# Side-chain requirements of a nanobody against a nuclear transport factor 2 family protein

The starting design is a 115-residue nanobody, modelled with its three complementarity-determining regions (CDRs) against a surface of helix and strands on a nuclear transport factor 2 family protein from Cyclobacteriaceae. All structures and binding effects described here are predictions, not measurements. Numbering is sequential along each chain rather than by an antibody scheme.

Target sequence: MNQTQKQIASDFSLGNFAEVFEYMADNIRWEIIGEQTLEGKEMVKTHCQNIATYFQSVSTDFKIHQTIEENGKVAIIGLGEFIREGKTVSKISACDVYQFDSENKISSISSYCIEVFKTKNP

Starting nanobody: QVQLQESGGGLVQAGGSLRLSCAVSGITVSAVDLYWYRQAPGKQRELVAIIDSDGDIRYADSAKGRFTISRDNTKNTVYLQMDNLKPEDTAVYYCNAKRLLGIYWGQGTQVTVSS

Backbone model:
């Protein structure tokens, strides 16, 4: 059963990467704006696995606030919270923009992540 | 872009000390969770120490009491002070920074502890 572009994009933004791997184009490009660019399905898959491991070592909560889709593009807008020892230590305003190809696979992802709150430990 | 460069490795006799540096460019060092890992030949990479973006510090059991991680925000650098070194500490030491979706590695610095 084929997933919708909106469902695929949402799963990726929520960190449900296993649900997305079959919907990645072989030449997928993931640009984490201002930080790094990942090229190719194997490199993106490996990075996703590393992120999943990192997020298991910290407590995170991500909520999607808005989804926009048009003509093979999806934008997922949300807020992420990092929680340590029961308290929120940072909040991230995120926008992920997805481009899908004619085979319903992600050909590119642009991730914009802005830290809007962060505590400092004394 | 974000780059990490380790330095300070070398050959040292057992019981000696070394101070490793991880110079960070392209991102403020207080914006990342920063990790020291090490990898001996034929073994899996293992965690040594963490200083997170909040400044909280954690050590692996093998490092407790002998190693000290610290951060200098003015030099954008994290350090690993290694005291009372043992031959089993011989490894390539890597710094690693994680922030949000970004994961960055240095090239590593060799530490060799002779008996």
């Amino acid at each position: 059963m084929n997933q919708t572009q909106k469902q695929i994009a949402s799963d990726f933004s929520l960190g449900n990467f296993a649900e997305v791997f079959e919907y990645m184009a072989d030449n997928i490009r993931w640009e984490i704006i201002g930080e790094q660019t990942l090229e190719g399905k194997e490199m993106v898959k490996t990075h996703c696995q590393n992120i999943a491991t990192y997020f298991q070592s910290v407590s995170t909560d991500f909520k999607i606030h808005q989804t926009i889709e048009e003509n093979g593009k999806v934008a997922i807008i949300g807020l992420g919270e990092f929680i340590r020892e029961g308290k929120t230590v940072s909040k991230i305003s995120a926008c992920d923009v997805y481009q899908f190809d004619s085979e319903n696979k992600i050909s590119s992802i642009s991730s914009y992540c802005i830290e809007v709150f962060k505590t400092k430990n004394p | 872009q974000v780059q990490l460069q380790e330095s300070g490795g070398g050959l040292v006799q057992a019981g000696g000390s070394l101070r490793l540096s991880c110079a960070v460019s392209g991102i403020t060092v207080s914006a990342v969770d920063l990790y020291w890992y090490r990898q001996a030949p034929g073994k899996q990479r293992e965690l040594v120490a963490i200083i997170d973006s909040d400044g909280d510090i954690r050590y692996a059991d093998s490092a407790k009491g002998r190693f000290t991680i610290s951060r200098d925000n003015t030099k954008n650098t994290v350090y690993l002070q290694m005291d009372n070194l043992k031959p089993e500490d011989t490894a390539v030491y890597y710094c690693n920074a994680k922030r949000l979706l970004g994961i960055y590695w240095g090239q590593g610095t060799q530490v060799t502890v002779s008996s």

In CDR3, Leu100, Leu101 and Ile103 rest on a largely nonpolar target patch that includes Ile51, Phe82 and Ile92, while Arg99 and Tyr104 engage the target's Glu35. Asp33 in CDR1 and Asp52 in CDR2 pair with the target's Arg84. Each mutant is built from, and compared with, the best design so far, called the current lead.

## 1. Tyr35Leu, Lys98Arg and Tyr104Trp

The binder's Tyr35 (CDR1) grazes target Tyr54, Lys98 (CDR3) leans on that ring, and Tyr104 hydrogen-bonds to target Glu35. Swapping all three gives a mutant that ranks worse. It cannot be placed reliably on the target, and no single swap can be blamed.

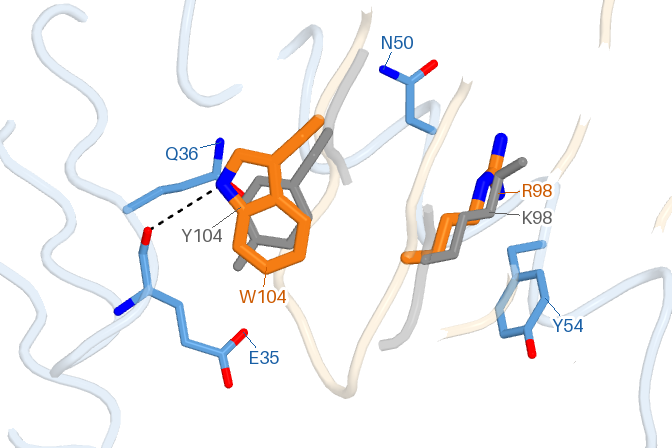
Tyr104Trp and Lys98Arg near target Glu35, Gln36, Asn50 and Tyr54, with old side chains gray, new ones orange and target residues blue. These views use one predicted model apiece and draw its polar contacts as dashes; the description keeps to bonds found in a majority of the models.

## 2. Asp52Ser

Asp52 in CDR2 forms a salt bridge with target Arg84. Serine leaves the ranking essentially unchanged, and the swap is not kept. Ser52 makes no lasting contact, but the binder's Asp54 now meets Arg84 and may compensate.

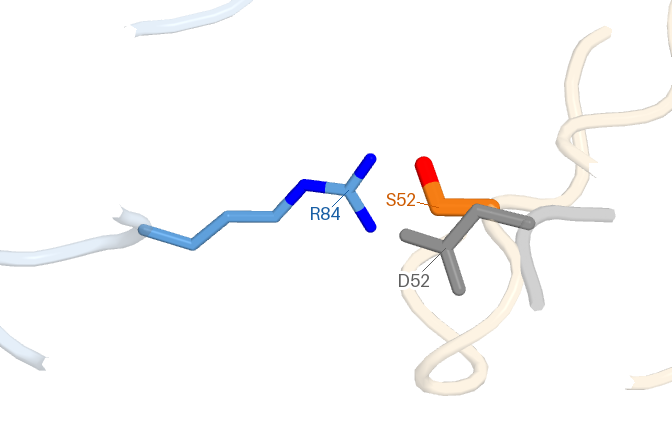
Asp52Ser beside target Arg84.

## 3. Gly102Ala

Gly102 in CDR3 only brushes target Glu35, Gln36 and His47. The predicted effect of alanine is positive, and this mutant becomes the current lead. Ala102 sits against Glu35, and the binder's Leu101 gains contact with target Phe55. The added methyl group probably fills a small gap and may steady the loop.

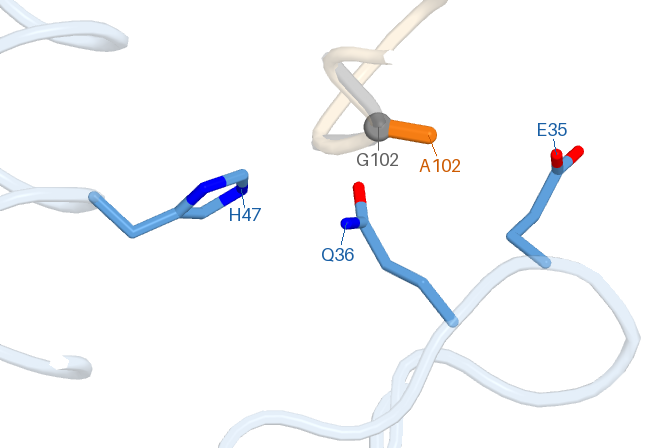
Gly102Ala among target Glu35, Gln36 and His47.

## 4. Asp33Gln

Asp33 in CDR1 hydrogen-bonds to target Tyr54 and pairs with target Arg84. With glutamine, the design ranks far worse and has no dependable binding mode. In this lead, the charge pair may help hold the nanobody in position.

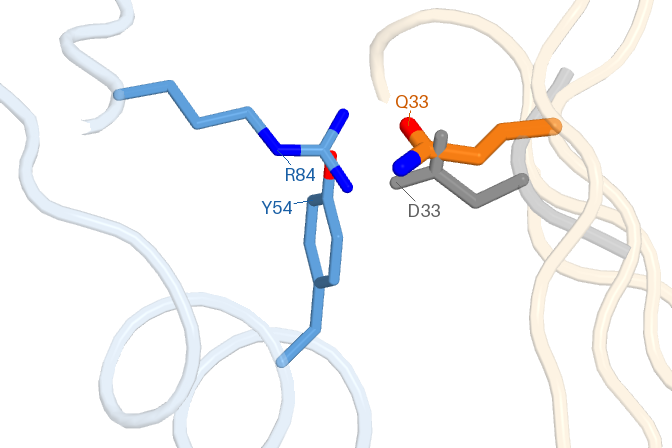
Asp33Gln with target Tyr54 and Arg84.

## 5. Arg58Tyr

The binder's Arg58, in CDR2, has no persistent target contact. Tyrosine is predicted to be harmful. Its ring reaches target Arg84, but the nanobody shifts: Asp33 loses its hydrogen bond to target Tyr54, Leu100 trades target Phe82 for Cys113 and Glu115, and Leu101 leaves target Ile51. Here the losses apparently outweigh the gains.

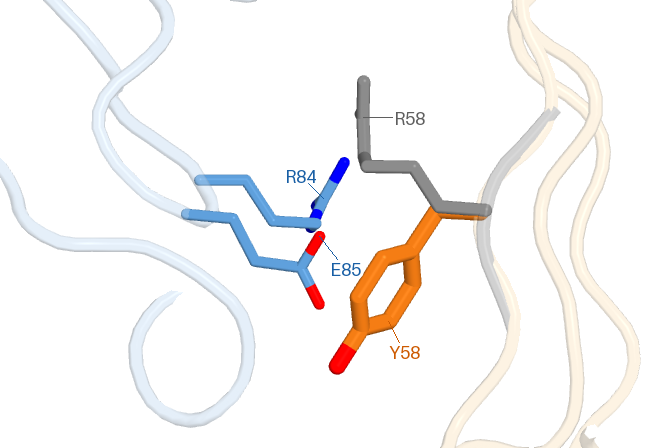
Arg58Tyr near target Arg84 and Glu85, with the old binder superimposed on the new pose.

## 6. Lys98Ile

Lys98 in CDR3 lies against target Tyr54. The isoleucine mutant ranks worse. Ile98 still meets the ring, but Leu100 and Leu101 lose target Phe82 and Phe55, respectively, and the binder's Arg58 approaches the like-charged target Arg84. The cost may lie in these indirect changes.

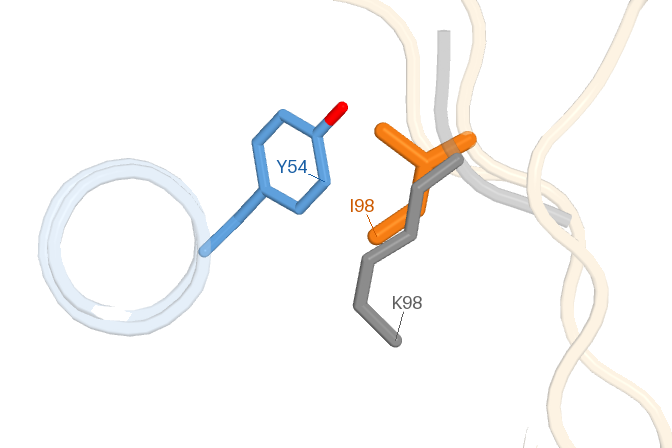
Lys98Ile against target Tyr54.

## 7. Leu34Val

Leu34 in CDR1 makes no sustained contact with the target. Valine is predicted to be harmless but brings no gain, so the current lead stands. It too stays off the interface, which probably explains the neutral result.

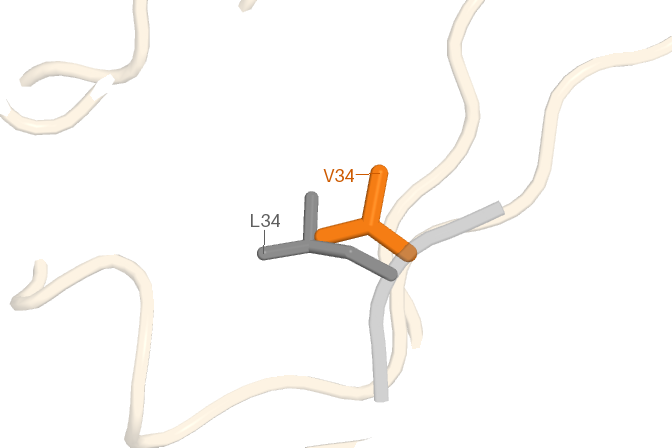
Leu34Val, with no target residue close enough to be drawn.

## 8. Asp33Ser

Serine replaces Asp33, the CDR1 partner of target Tyr54 and Arg84. The predicted effect is negative, and the complex is too uncertain to interpret. Short and uncharged, serine presumably cannot do the aspartate's work.

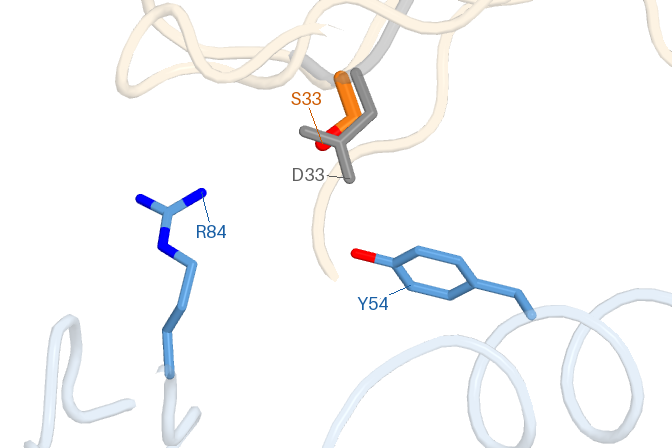
Asp33Ser with target Tyr54 and Arg84.

## 9. Asp52Glu, Leu100Asp and Tyr104Phe

The binder's Asp52 pairs with target Arg84, Leu100 rests on target Phe82 and Ile92, and Tyr104 hydrogen-bonds to the side chain and backbone of target Glu35. The triple mutant ranks far worse, and no trustworthy pose emerges. Placing a carboxylate in a nonpolar site near target Glu115 is a plausible cause, although the swaps are not separated.

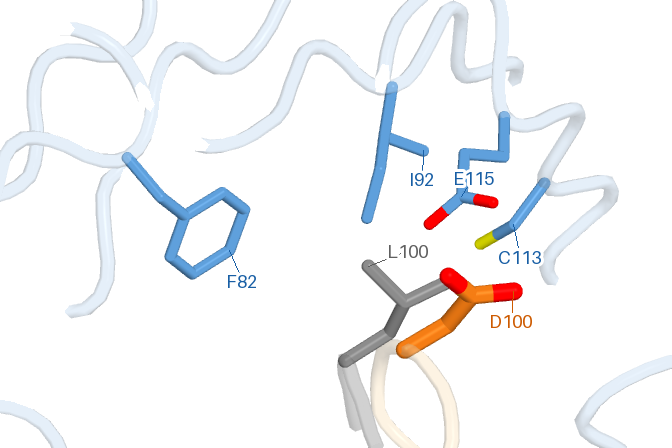
Leu100Asp among target Phe82, Ile92, Cys113 and Glu115.

## 10. Ser30Val, Asp52Gly and Tyr104Thr

Ser30 in CDR1 has no regular partner, whereas Asp52 and Tyr104 hold target Arg84 and Glu35. The combined predicted effect is neutral, and the swaps are dropped. Gly52 loses contact, while Val30 and Thr104 only skim target Lys118 and Gln36. New backbone hydrogen bonds from the binder's Gln1 and Val2 to target Gly34 and Glu35 may offset the losses.

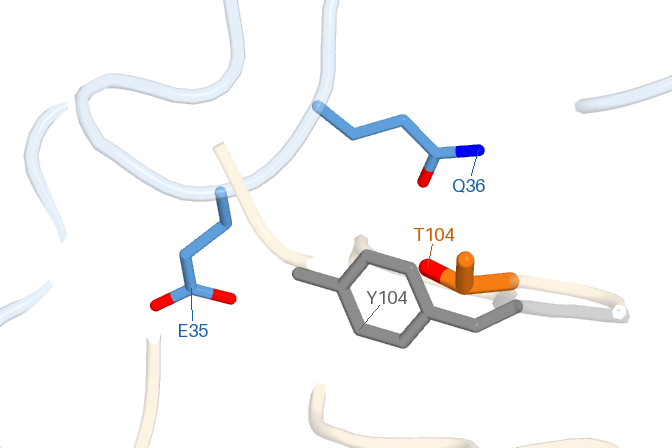
Tyr104Thr beside target Glu35 and Gln36.

## 11. Ala31Ser, Arg99Asn and Ile103Ser

Ala31 in CDR1 is off the interface. In CDR3, Arg99 pairs with target Glu35, and Ile103 lies along target His47 and Asn50, its backbone bonded to target Gln36. Together the swaps are predicted to be very harmful, leaving the nanobody's placement unresolved. Removing a salt bridge and a nonpolar side chain at once probably undermines CDR3.

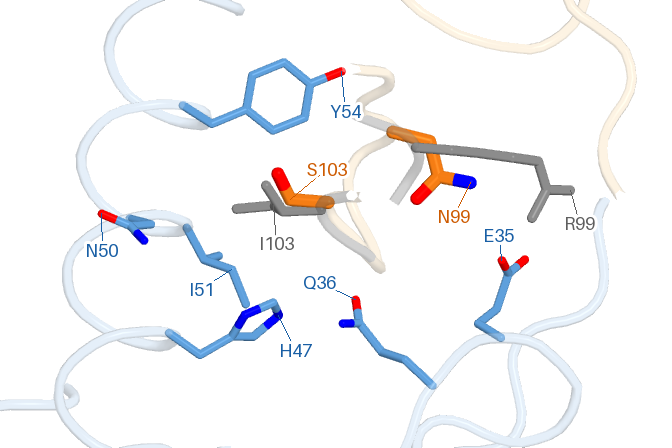
Ile103Ser and Arg99Asn near target Glu35, Gln36, His47 and Asn50, with the mutant superimposed on the earlier pose.

## 12. Asp33Gln, Arg58Tyr and Lys98Ile

These swaps from mutants 4, 5 and 6 now come together. Beforehand, the binder's Asp33 engages target Tyr54 and Arg84, Arg58 is free, and Lys98 touches Tyr54. The combination ranks far better and becomes the current lead, although each swap alone is predicted to be harmful.

Gln33 hydrogen-bonds to target Tyr54 and reaches target Val89, Ile98 adjoins Tyr54, and Tyr58 lies against target Arg84 and Glu85. The binder's unchanged Tyr35 gains hydrogen bonds to target Ser57 and Arg84, while Leu100 and Leu101 give up some nonpolar contacts. The swaps appear to depend on one another, perhaps supporting an arrangement that none can sustain alone.

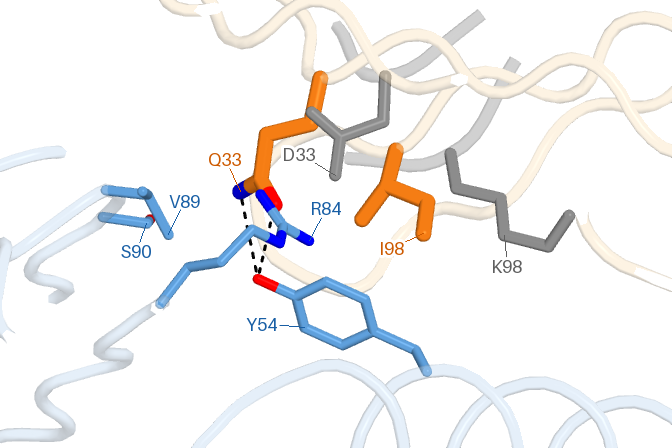
Asp33Gln and Lys98Ile near target Tyr54, Arg84, Val89 and Ser90.

## 13. Asp52Phe, Asp54Asn and Asp56Glu

In the current lead, these CDR2 aspartates form salt bridges, Asp52 with target Arg84 and the others with target Lys87. The predicted effect of replacing them is strongly negative. The pose shifts, taking Phe52 to target Val58, Asn54 to target Lys120 and Glu56 loosely to target Val89 and Asn121. The binder's Gln33 and Tyr35 also lose hydrogen bonds, suggesting that the acidic cluster helps position CDR1.

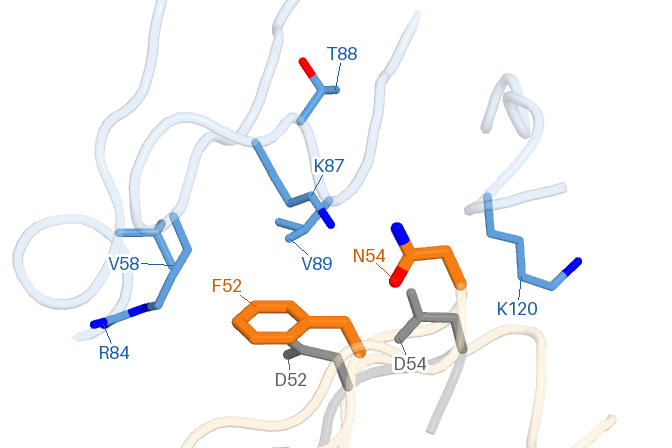
Asp52Phe and Asp54Asn near target Val58, Arg84, Lys87 and Lys120.

## 14. Gln33Glu, Ser53Thr and Ile103Leu

The binder's Gln33 contacts target Tyr54 and Val89, Ser53 (CDR2) grazes Val89, and Ile103 lines the target helix at His47, Asn50 and Ile51. This mutant ranks far worse. Leu103 keeps the old contacts, and Thr53 has none of note. Glu33 pairs with Arg84 and leaves Tyr54, the binder's Asp52 switches to target Lys87, and its Tyr35 loses target Ser57. The added charge may rearrange this network, but its role is not isolated.

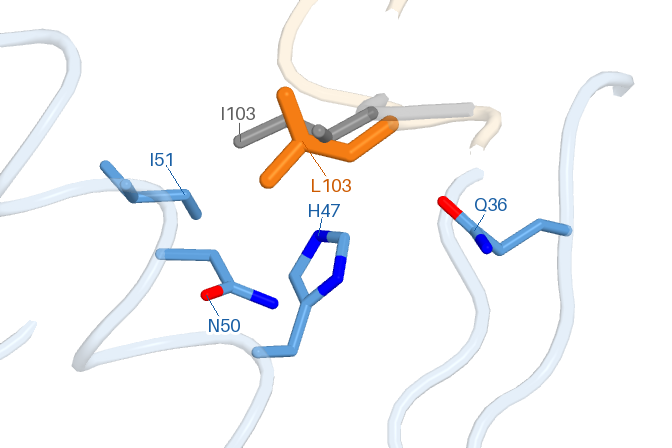
Ile103Leu against target Gln36, His47, Asn50 and Ile51.

## 15. Thr28Ser

Thr28 in CDR1 has no stable target partner. With serine, the ranking hardly moves and the current lead is retained. Ser28 is equally uninvolved, so the lost methyl group seems to matter little.

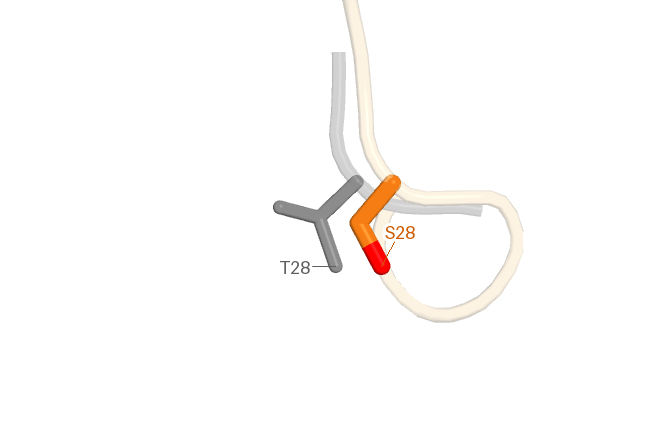
Thr28Ser, with no target residue near enough to be shown.

## 16. Ile98His

Ile98 in CDR3 presses against target Tyr54. Histidine is predicted to be very harmful. It still touches Tyr54, and the binder's Leu101 even regains target Ile32, so the contacts do not explain the result. A polar ring may suit this spot less well than an aliphatic side chain.

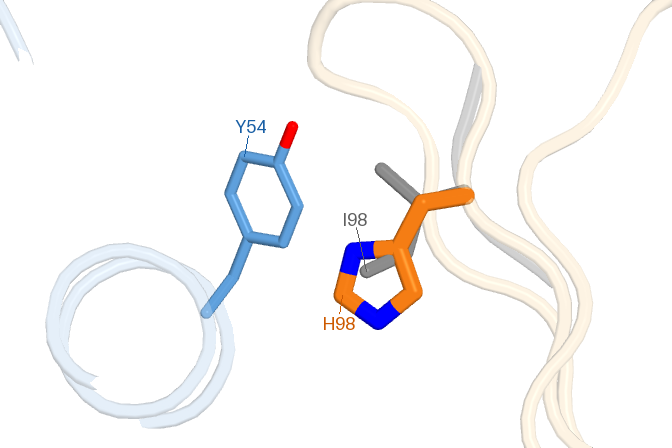
Ile98His against target Tyr54.

## 17. Gln33Tyr

Gln33 in CDR1 hydrogen-bonds to target Tyr54 and touches target Val89. Tyrosine ranks far worse. It makes only glancing contacts with target Tyr54, Arg84, Val89 and Ser90, and the binder's Tyr35 and Ile50 lose interactions with Arg84. The rigid ring seems unable to fit as the flexible amide does.

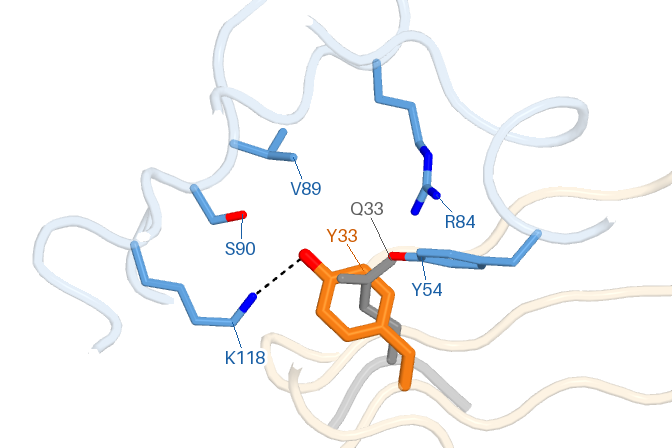
Gln33Tyr among target Tyr54, Arg84, Val89 and Ser90.

## 18. Leu100Phe

Leu100 in CDR3 now nestles against target Ile92, Cys113 and Glu115. For phenylalanine, the predicted effect is strongly negative. The ring keeps those neighbours, but the binder's Asp54 and Asp56 lose interactions with target Lys87. Extra bulk may nudge the nanobody enough to loosen CDR2.

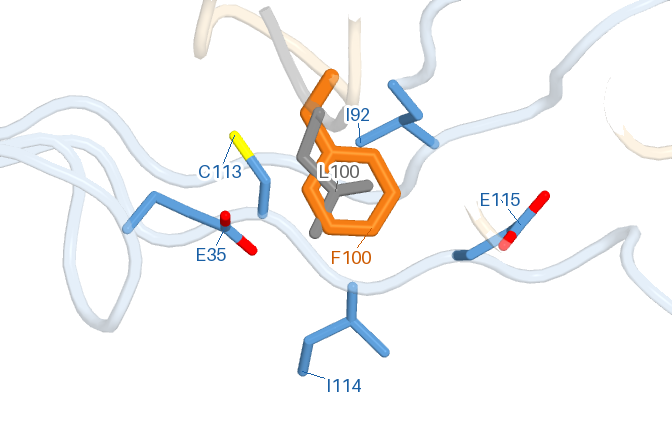
Leu100Phe beside target Ile92, Cys113 and Glu115.

## 19. Asp56Phe

Asp56 in CDR2 forms a salt bridge with target Lys87. The phenylalanine mutant ranks far worse. Phe56 and the binder's Asp54 turn to target Arg84, and Ser53 bonds to the target backbone at Thr119 and Asn121, while Gln33 and Tyr35 lose interactions with target Tyr54. The original charge pair probably helps keep both loops aligned.

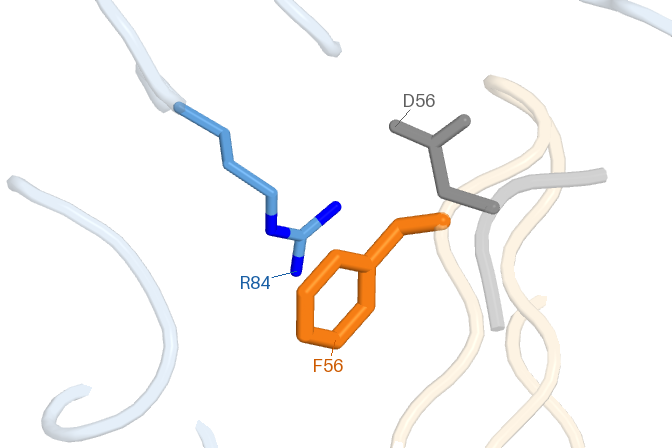
Asp56Phe near target Arg84, with the old binder superimposed on the new pose.

## What the predictions favor for this target

The best design is mutant 12, carrying Asp33Gln, Arg58Tyr, Lys98Ile and Gly102Ala. It ranks far better than the start, and its interface is predicted with confidence.

Final nanobody: QVQLQESGGGLVQAGGSLRLSCAVSGITVSAVQLYWYRQAPGKQRELVAIIDSDGDIYYADSAKGRFTISRDNTKNTVYLQMDNLKPEDTAVYYCNAIRLLAIYWGQGTQVTVSS

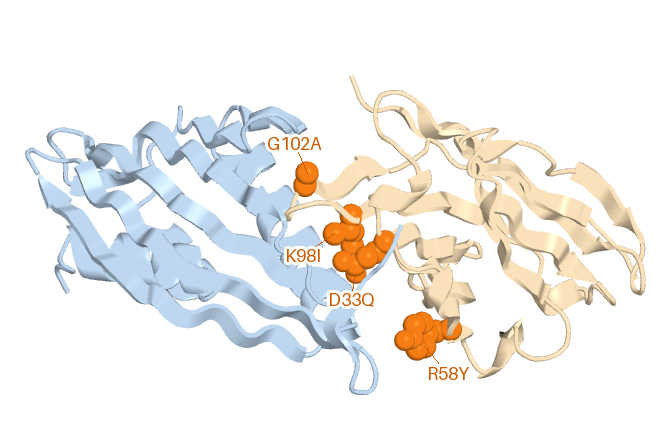
The final complex, with the target pale blue, the binder pale orange and side chains that differ from the start as orange spheres.

Around target Tyr54, Ser57 and Arg84, the predictions favor a neutral amide at binder position 33, tyrosines at 35 and 58, and isoleucine at 98, with the swaps at 33, 58 and 98 introduced together. The target's basic Arg84 and Lys87 are matched by aspartates at binder positions 52, 54 and 56, with the clearest evidence for 56.

In CDR3, the favored design pairs Arg99 with target Glu35 and Glu115 and sets a small Ala102 against target Glu35 and Gln36. Aliphatic Leu100, Leu101 and Ile103 cover target Ile92, Phe82 and the helix around Ile51. The binder's Tyr104 bonds to Glu35 but may be replaceable, and binder positions 28 and 34 tolerate conservative swaps.

The predictions disfavor tyrosine at binder position 33, histidine at 98 and phenylalanine at 56 or 100. On the weaker evidence of combined swaps, they also disfavor glutamate at 33, aspartate at 100 and small polar residues at 99 and 103.